# Minibinder design against a bacterial NlpC/P60 domain-containing protein

Target sequence: MRTGYDYPGWIREEALGPGDAQLPTPRDGDPVAEARSYLGAPYEWGGLTERGIDCSGLVHMAYRRVGRLVPRDADQQEAAAIEIDEAEAQPGDLVCFGEPGKANHIAFWLGEGHILHATARAGVNAVVEEPLDSVDERPMRFVRLEVF

Starting binder: LPLSIIIARAREVRRALREVEERRRRRYEEGDEYADEYYYEEYQYVFRLYIYFKKQLSKADRRIFRIIMRRLLRQ

Predicted complex (target, then binder):
């Protein structure tokens, strides 16, 4: 599906200069800020757009919109990341939920006990910022994506 | 695992990435409006290969693999 990664501003503003017209360059950007552009988007399993997006889709598209590539699925995002201690976690790191190596949910860590994620939880069903304690799924761990 | 094997696996991941980037470049040259879509989809194969090799390594060897990958991708 072609959705958020065709964002014209990303391509037109950053990708081209003299002699490098064939490939866009990564832009400096904050994946959390890009993820916030999806606030209120409905949860949709398999989704990658502001009209429907899932937990790992939010992470994937946030990175894509700043020119960085990460895996599409939560368990693969976990597998590509390194686990870190909570004390080392910085805003923009991730929290994985479910059995280690088999993450079934993932969220951006915002610091100070808060997360940004797309959730199917009853009564929410959207991209929200909320306390980490709003998520009951366990076990959980903090990870840092290592992107190419 | 011998260091030479870890290096060879890292080079295989970089080769796979270079092939994906080369296909993207050719699609741009051909005016394919979907060049970026194919790139992002094909890049998922590179991630699957990287993860496949990483999962077979001890924690110590994973650290070495990560360092080698960072060095190769900066070249």
């Amino acid at each position: 599906m072609r959705t958020g990664y065709d964002y014209p501003g990303w391509i037109r503003e950053e990708a081209l200069g003299p002699g490098d017209a064939q490939l866009p360059t990564p832009r400096d950007g904050d994946p959390v800020a890009e993820a916030r552009s999806y606030l209120g988007a409905p949860y949709e399993w398999g989704g990658l757009t502001e009209r429907g997006i899932d937990c790992s889709g939010l992470v994937h598209m946030a990175y894509r919109r700043v020119g960085r590539l990460v895996p599409r699925d939560a368990d693969q995002q976990e597998a590509a990341a390194i686990e870190i201690d909570e004390a080392e976690a910085q805003p923009g790191d991730l929290v994985c939920f479910g059995e280690p190596g088999k993450a079934n949910h993932i969220a951006f860590w915002l610091g100070e006990g808060h997360i940004l994620h797309a959730t199917a939880r009853a009564g929410v069903n959207a991209v929200v910022e909320e306390p980490l304690d709003s998520v009951d799924e366990r076990p959980m761990r903090f990870v840092r994506l290592e992107v190419f | 695992l011998p260091l030479s094997i870890i290096i060879a696996r890292a080079r295989e991941v970089r080769r796979a990435l270079r092939e994906v980037e080369e296909r993207r470049r050719r699609r741009y040259e051909e005016g394919d409006e979907y060049a970026d879509e194919y790139y992002y989809e094909e890049y998922q194969y590179v991630f699957r290969l990287y993860i496949y090799f990483k999962k077979q390594l001890s924690k110590a060897d994973r650290r070495i693999f990560r360092i080698i990958m960072r060095r190769l991708l900066r070249q």

All structures and outcomes here are computed predictions, and none was confirmed by experiment.

## 1. Binder positions 21 and 40

The first trial changed glutamate 21 to glutamine and tyrosine 40 to glutamate. Glu21 had no lasting contact, while Tyr40, on helix 2, lay against target Tyr5, Arg64 and Leu69. Predicted binding went up, and this variant became the parent.

Gln21 stayed clear, but Glu40 kept the Tyr5 and Leu69 contacts and formed a salt bridge with Arg64. The pose shifted, bringing binder Asp36 and Tyr39 onto target Leu23. Charge pairing probably helped, though neither mutation was tested alone.

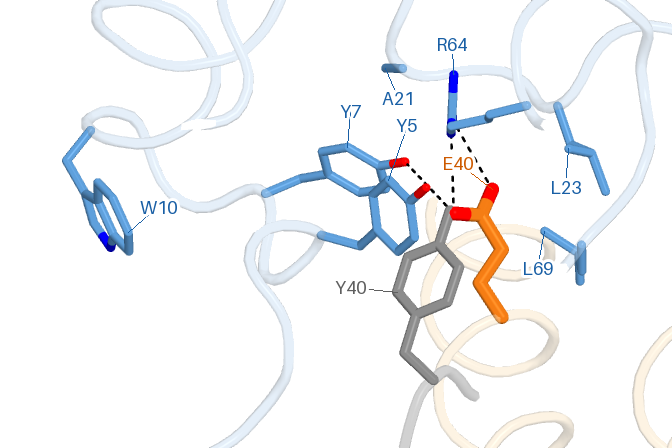
Tyrosine 40 to glutamate near target Tyr5, Arg64 and Leu69, with the old side chain gray, the new one orange and target residues blue. These views use one predicted model apiece and draw its polar contacts as dashes; the discussion ignores those that don't recur across predictions.

## 2. Binder positions 34 and 62

Tyrosine 34 went to glutamate and arginine 62 to glutamine. Tyr34, in a loop, grazed target Tyr7, and Arg62, on helix 3, had no steady partner. The variant showed a large loss of predicted affinity.

Neither new residue engaged the target. The pose moved, undoing the Leu23 contacts and separating binder Glu40 from target Leu69. The added negative charge may have contributed.

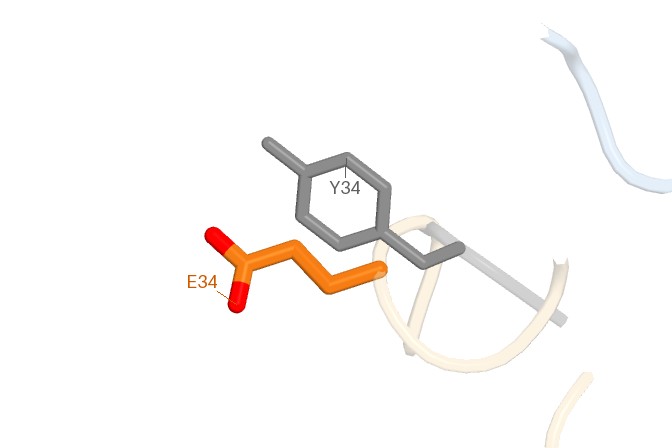
Tyrosine 34 to glutamate, with the old binder overlaid on the new pose and no target residue in range.

## 3. Binder positions 41 and 54

This trial took glutamate 41 to aspartate and lysine 54 to glutamate. Glu41 had a salt bridge with target Arg2, and Lys54 hydrogen-bonded to the backbone of target Ala79, Ala80 and Ala81. Placed in the parent, the pair shifted modelled binding sharply downward.

No reliable pose emerged. Glutamate cannot donate hydrogen bonds to backbone carbonyls as lysine can, and the shorter aspartate may have fallen short of Arg2.

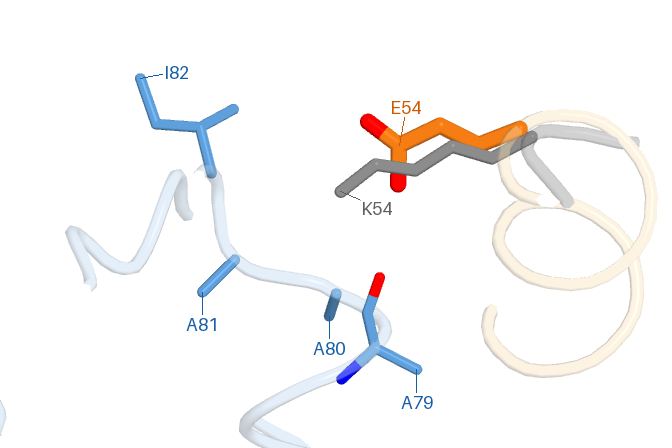
Lysine 54 to glutamate, overlaid on the parent pose near target Ala79, Ala80 and Ala81.

## 4. Binder positions 24 and 41

Arginine 24 became lysine and glutamate 41 became tyrosine. Arg24, on helix 1, brushed target Leu23, and Glu41 paired with target Arg2. Predicted binding was far below the parent's.

The binder could not be placed with confidence. Removing the charge that met Arg2 was one possible cause, but Lys24 could not be excluded.

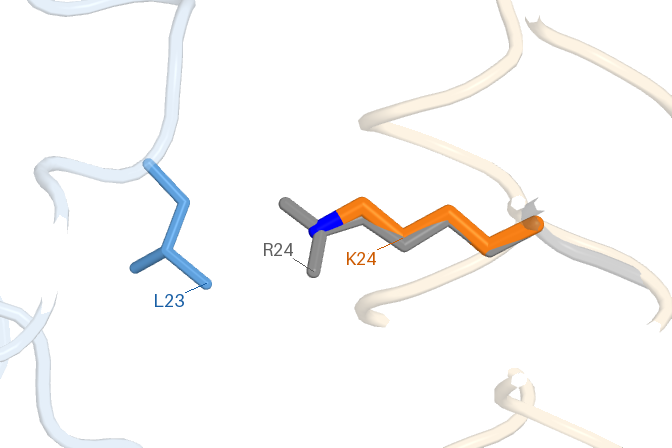
Arginine 24 to lysine, overlaid on the parent pose near target Leu23.

## 5. Binder positions 18 and 54

The mutations were arginine 18 to glutamate and lysine 54 to tyrosine. Arg18 held no steady contact, whereas Lys54 bonded to the target backbone from Ala79 to Ala81. The result was a steep loss of predicted affinity.

The pose was uncertain. A rigid, neutral tyrosine probably could not replace lysine's flexible, charged donor, although the charge reversal at 18 may also have mattered.

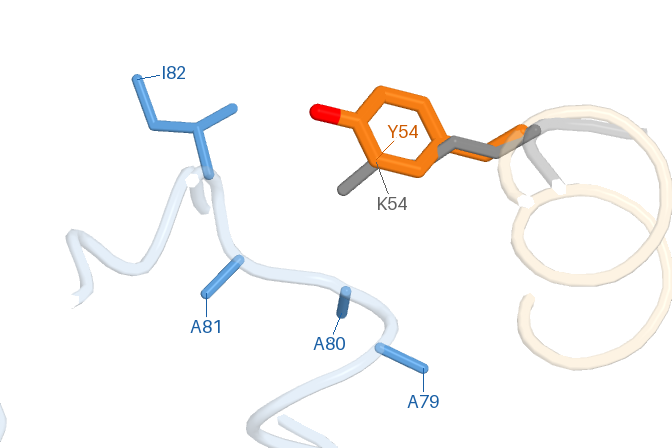
Lysine 54 to tyrosine, overlaid on the parent pose near target Ala79 to Ile82.

## 6. Binder positions 36 and 50

Aspartate 36 was changed to serine and tyrosine 50 to valine. Asp36 hydrogen-bonded to the backbone of target Leu23, and Tyr50 rested on target Phe148. Together they moved computed binding strongly in the unfavorable direction.

No dependable complex was predicted. Both replacements were smaller and may have left their partners out of reach.

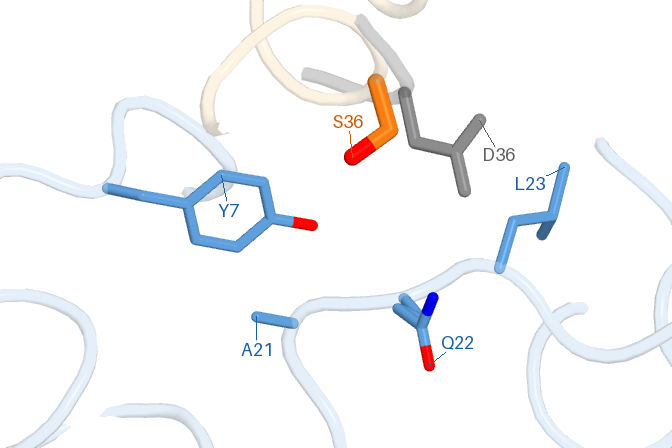
Aspartate 36 to serine, overlaid on the parent pose near target Gln22 and Leu23.

## 7. Binder positions 40 and 50

Glutamate 40 went to lysine and tyrosine 50 to phenylalanine. Glu40 touched target Tyr5 and Leu69 and paired with Arg64, while Tyr50 met target Phe148. Predicted binding dropped far below the parent's.

The model settled on no clear pose. Phenylalanine kept the ring, so the likelier cause was a positive lysine facing the positive Arg64.

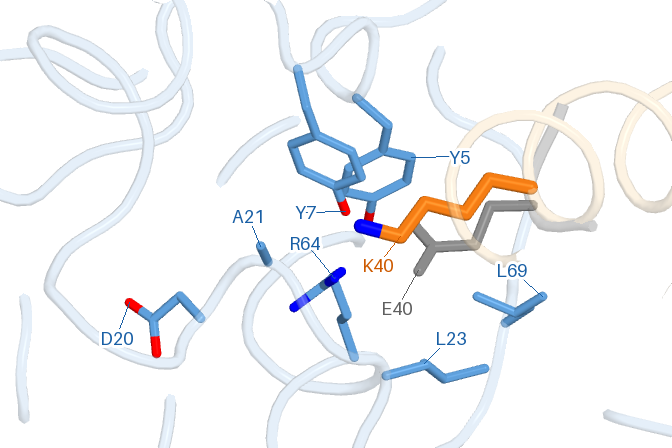
Glutamate 40 to lysine, overlaid on the parent pose near target Tyr5, Arg64 and Leu69.

## 8. Binder positions 40 and 50

Here glutamate 40 to lysine came with tyrosine 50 to tryptophan, altering the partners of target Arg64 and Phe148 respectively. The variant suffered a large loss of predicted affinity.

The placement was again unreliable. The shared Lys40 suggested charge repulsion in both trials, leaving the effect of either new ring unknown.

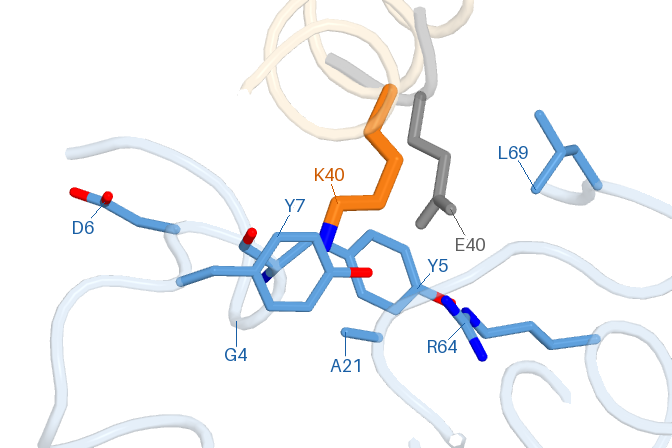
Glutamate 40 to lysine, overlaid on the parent pose near target Tyr5, Tyr7 and Arg64.

## 9. Binder positions 50 and 51

Tyrosine 50 became methionine and isoleucine 51 became valine. Tyr50 leaned on target Phe148, and Ile51 sat against target Gln76, Ala79 and Ala80. In the parent, these mutations greatly weakened modelled binding.

No trustworthy pose remained. Losing both a ring and a methyl group may have loosened the nonpolar fit.

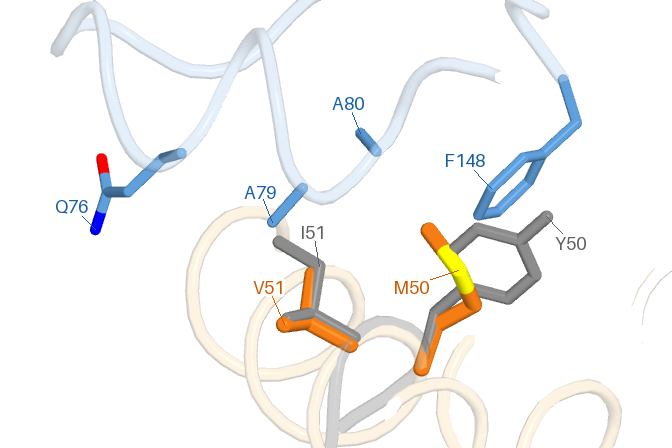
Tyrosine 50 to methionine and isoleucine 51 to valine, overlaid on the parent pose near target Gln76, Ala79, Ala80 and Phe148.

## 10. Binder positions 11 and 13

Arginine 11 was changed to leucine and valine 13 to isoleucine. Neither helix 1 residue had a steady target contact. Predicted binding was down sharply from the parent.

The binder's position became uncertain, a result the interface contacts did not explain.

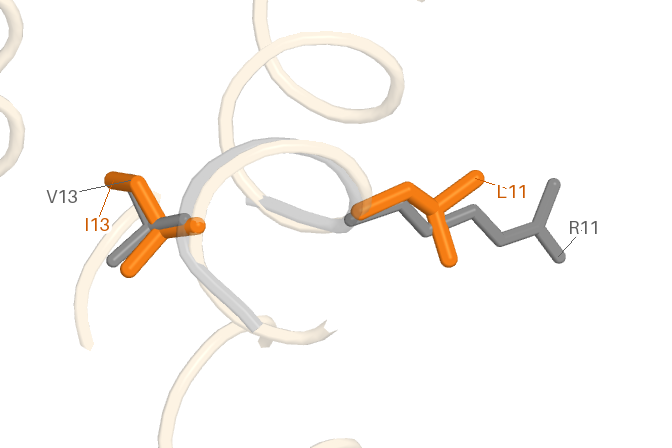
Arginine 11 to leucine and valine 13 to isoleucine, overlaid on the parent pose with no target residue in range.

## 11. Binder positions 41 and 47

This trial combined glutamate 41 to tyrosine with phenylalanine 47 to tyrosine. Glu41 paired with target Arg2, and Phe47 nestled among target Leu69, Val70, Pro71 and Phe148. The variant lost predicted affinity.

Tyr41 found no partner. Tyr47 kept the ring's contacts, reached Ala80 and hydrogen-bonded to the Leu69 and Phe148 backbone. In a shifted pose, target Glu146 gained binder Tyr50 and Lys54 but lost binder Arg70, and Lys54 released target Ala80. The broken interactions apparently outweighed the new ones.

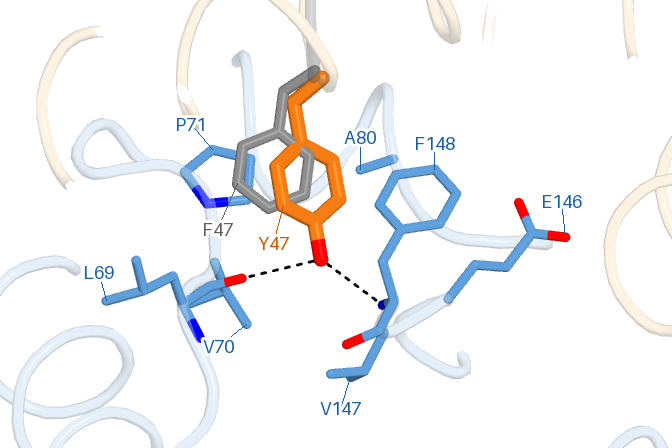
Phenylalanine 47 to tyrosine near target Leu69, Pro71 and Phe148, with the old binder overlaid on the new pose.

## 12. Binder positions 47 and 55

Phenylalanine 47 went to tryptophan and lysine 55 to arginine. Phe47 contacted target Leu69, Val70, Pro71 and Phe148, while Lys55 only skimmed target Ala79. The pair shifted predicted binding strongly upward, and this variant became the parent.

Trp47 hydrogen-bonded to the Leu69 backbone and lay against Val70, Pro71, Ala80, Val147 and Phe148. Arg55 lightly touched target Asp75, Ala79 and Gly101. Binder Leu17 also reached target Phe148, and binder Glu37 formed a salt bridge with target Arg12. The indole, a broad nonpolar ring with a hydrogen-bond donor, plausibly suited this site, but its share was not isolated.

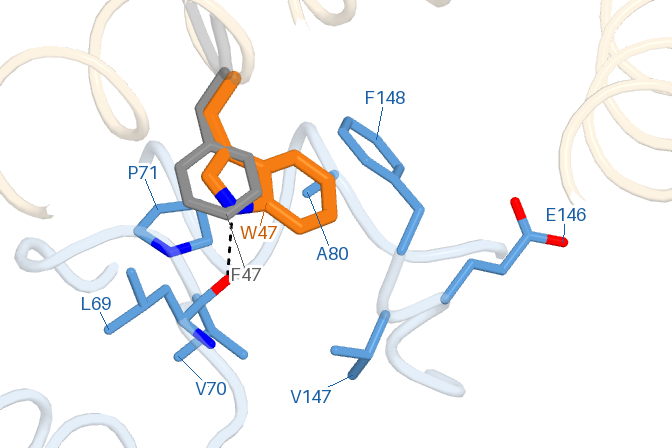
Phenylalanine 47 to tryptophan near target Leu69, Val70, Pro71, Ala80, Val147 and Phe148.

## 13. Binder positions 40 and 44

The mutations were glutamate 40 to isoleucine and glutamine 44 to histidine. Glu40 met target Arg64 and Leu69, and Gln44 hydrogen-bonded to the backbone of target Val70. Predicted binding fell far below the new parent's.

The pose was unresolved. Isoleucine could not form the salt bridge, and histidine may have lacked glutamine's reach.

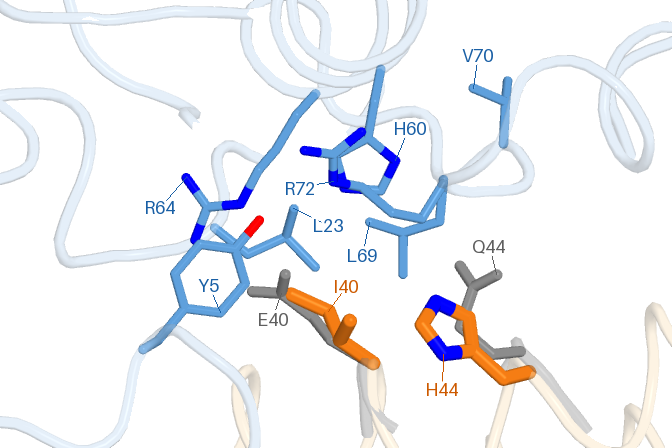
Glutamate 40 to isoleucine and glutamine 44 to histidine, overlaid on the parent pose near target Arg64, Leu69 and Val70.

## 14. Binder positions 37 and 55

Glutamate 37 became glycine and arginine 55 became serine. Glu37 touched target Tyr5 and paired with Arg12, while Arg55 grazed target Asp75, Ala79 and Gly101. The variant showed a heavy loss of predicted affinity.

Neither replacement held a contact, and the pose moved. Glycine removed a salt bridge and may also have destabilized helix 2.

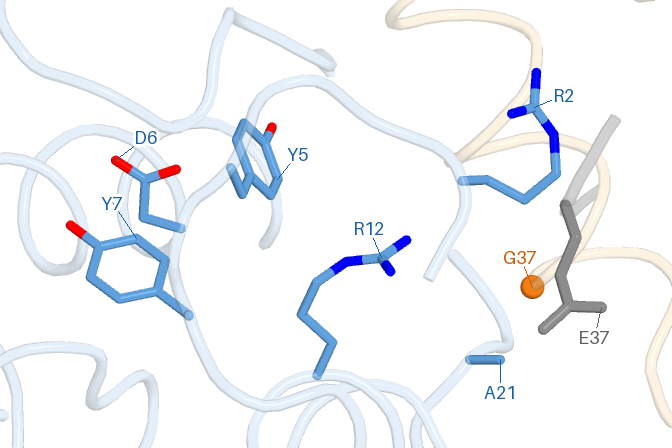
Glutamate 37 to glycine near target Tyr5 and Arg12.

## 15. Binder positions 24 and 47

Arginine 24 went to isoleucine and tryptophan 47 to tyrosine. Arg24 brushed target Leu23, and Trp47 spanned the site between target Leu69 and Phe148. In the parent, the pair shifted modelled binding steeply downward.

No convincing pose was found. Tyrosine may have filled the site less well, though it had been accommodated in trial 11, so losing Arg24 could also have mattered.

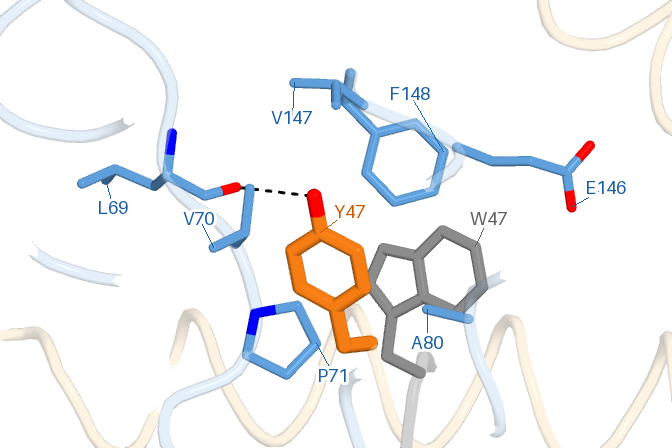
Tryptophan 47 to tyrosine near target Leu69, Pro71 and Phe148.

## 16. Binder positions 50 and 51

This trial changed tyrosine 50 to isoleucine and isoleucine 51 to leucine. Tyr50 lay on target Phe148, and Ile51 on target Gln76, Ala79 and Ala80. Predicted binding was down greatly from the parent.

Leu51 kept those partners, but Ile50 lost Phe148, suggesting that the missing ring mattered more. The pose shifted, breaking contacts from binder Leu17, Asp36 and Glu37. New ones from binder Glu40, Gln44 and Met69 did not appear to compensate.

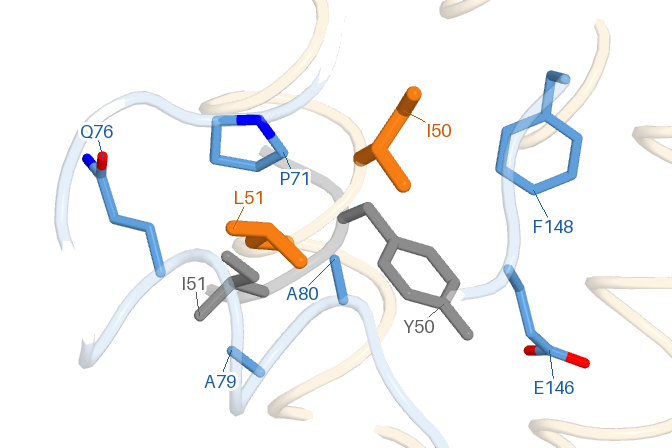
Tyrosine 50 to isoleucine and isoleucine 51 to leucine near target Gln76, Ala79, Ala80 and Phe148.

## 17. Binder positions 17 and 46

Leucine 17 was changed to proline and valine 46 to threonine. Both original side chains touched target Phe148. The outcome was a large loss of predicted affinity.

The complex could not be modelled reliably. Proline probably disrupted helix 1, while threonine brought a polar group to a nonpolar contact.

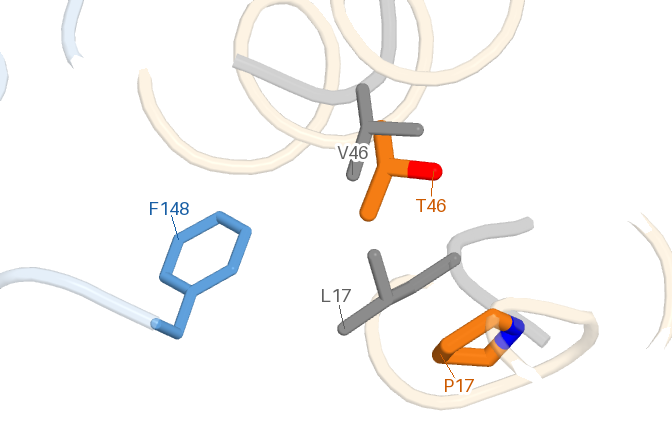
Leucine 17 to proline and valine 46 to threonine, overlaid on the parent pose near target Phe148.

## 18. Binder positions 38 and 54

Tyrosine 38 went to leucine and lysine 54 to leucine. Tyr38 had no lasting contact, and Lys54 bonded to the target backbone from Ala79 to Ala81. These mutations moved computed binding far below the parent's.

The pose was indeterminate. Leucine's side chain cannot hydrogen-bond, which fitted the earlier hints that this site favored a positive donor.

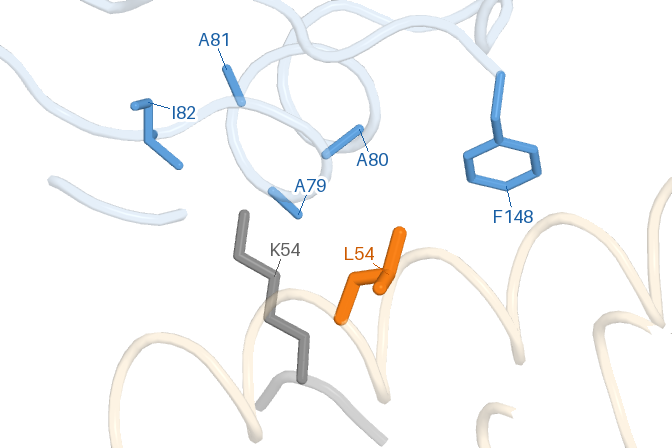
Lysine 54 to leucine, overlaid on the parent pose near target Ala79, Ala80 and Ala81.

## The final design and the target's preferences

The best design came from trial 12 and carried Gln21, Glu40, Trp47 and Arg55. Its modelled interface was confident, and its predicted binding was far better than the starting binder's.

Final binder: LPLSIIIARAREVRRALREVQERRRRRYEEGDEYADEYYEEEYQYVWRLYIYFKRQLSKADRRIFRIIMRRLLRQ

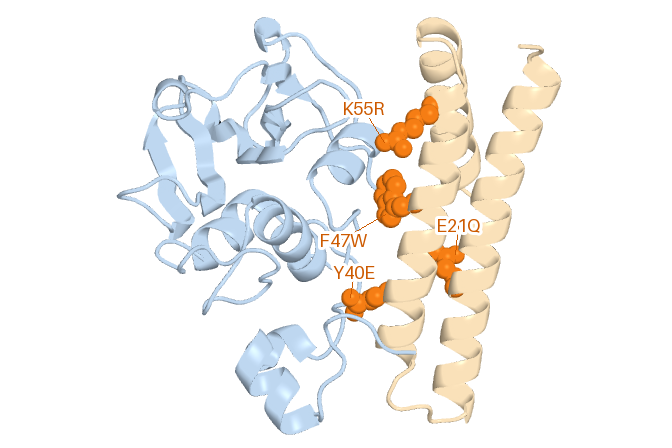
The final complex, with the target pale blue, the binder pale orange and side chains that differ from the start as orange spheres.

The predictions favored an interface carried by binder helix 2, though paired mutations left individual contributions uncertain. At its center, tryptophan at 47 combined nonpolar contact with a hydrogen bond to the target Leu69 backbone. Binder Leu17, Tyr43, Val46, Tyr50 and Leu73 surrounded target Phe148, and binder Ile51 covered target Ala79 and Ala80.

Around that core, the predictions favored glutamates at 37 and 40 facing target Arg12 and Arg64, and binder Arg66 opposite target Glu146. They also favored hydrogen bonds to the target backbone, from Asp36 to Leu23, Gln44 to Val70, and Lys54 to the stretch from Ala79 to Ala81.

The changes to avoid, on these predictions, were a positive charge at 40, replacing Lys54, shrinking the side chains at 47 and 50, and putting proline or glycine in the helices. Even positions without steady target contacts were not reliably safe to change.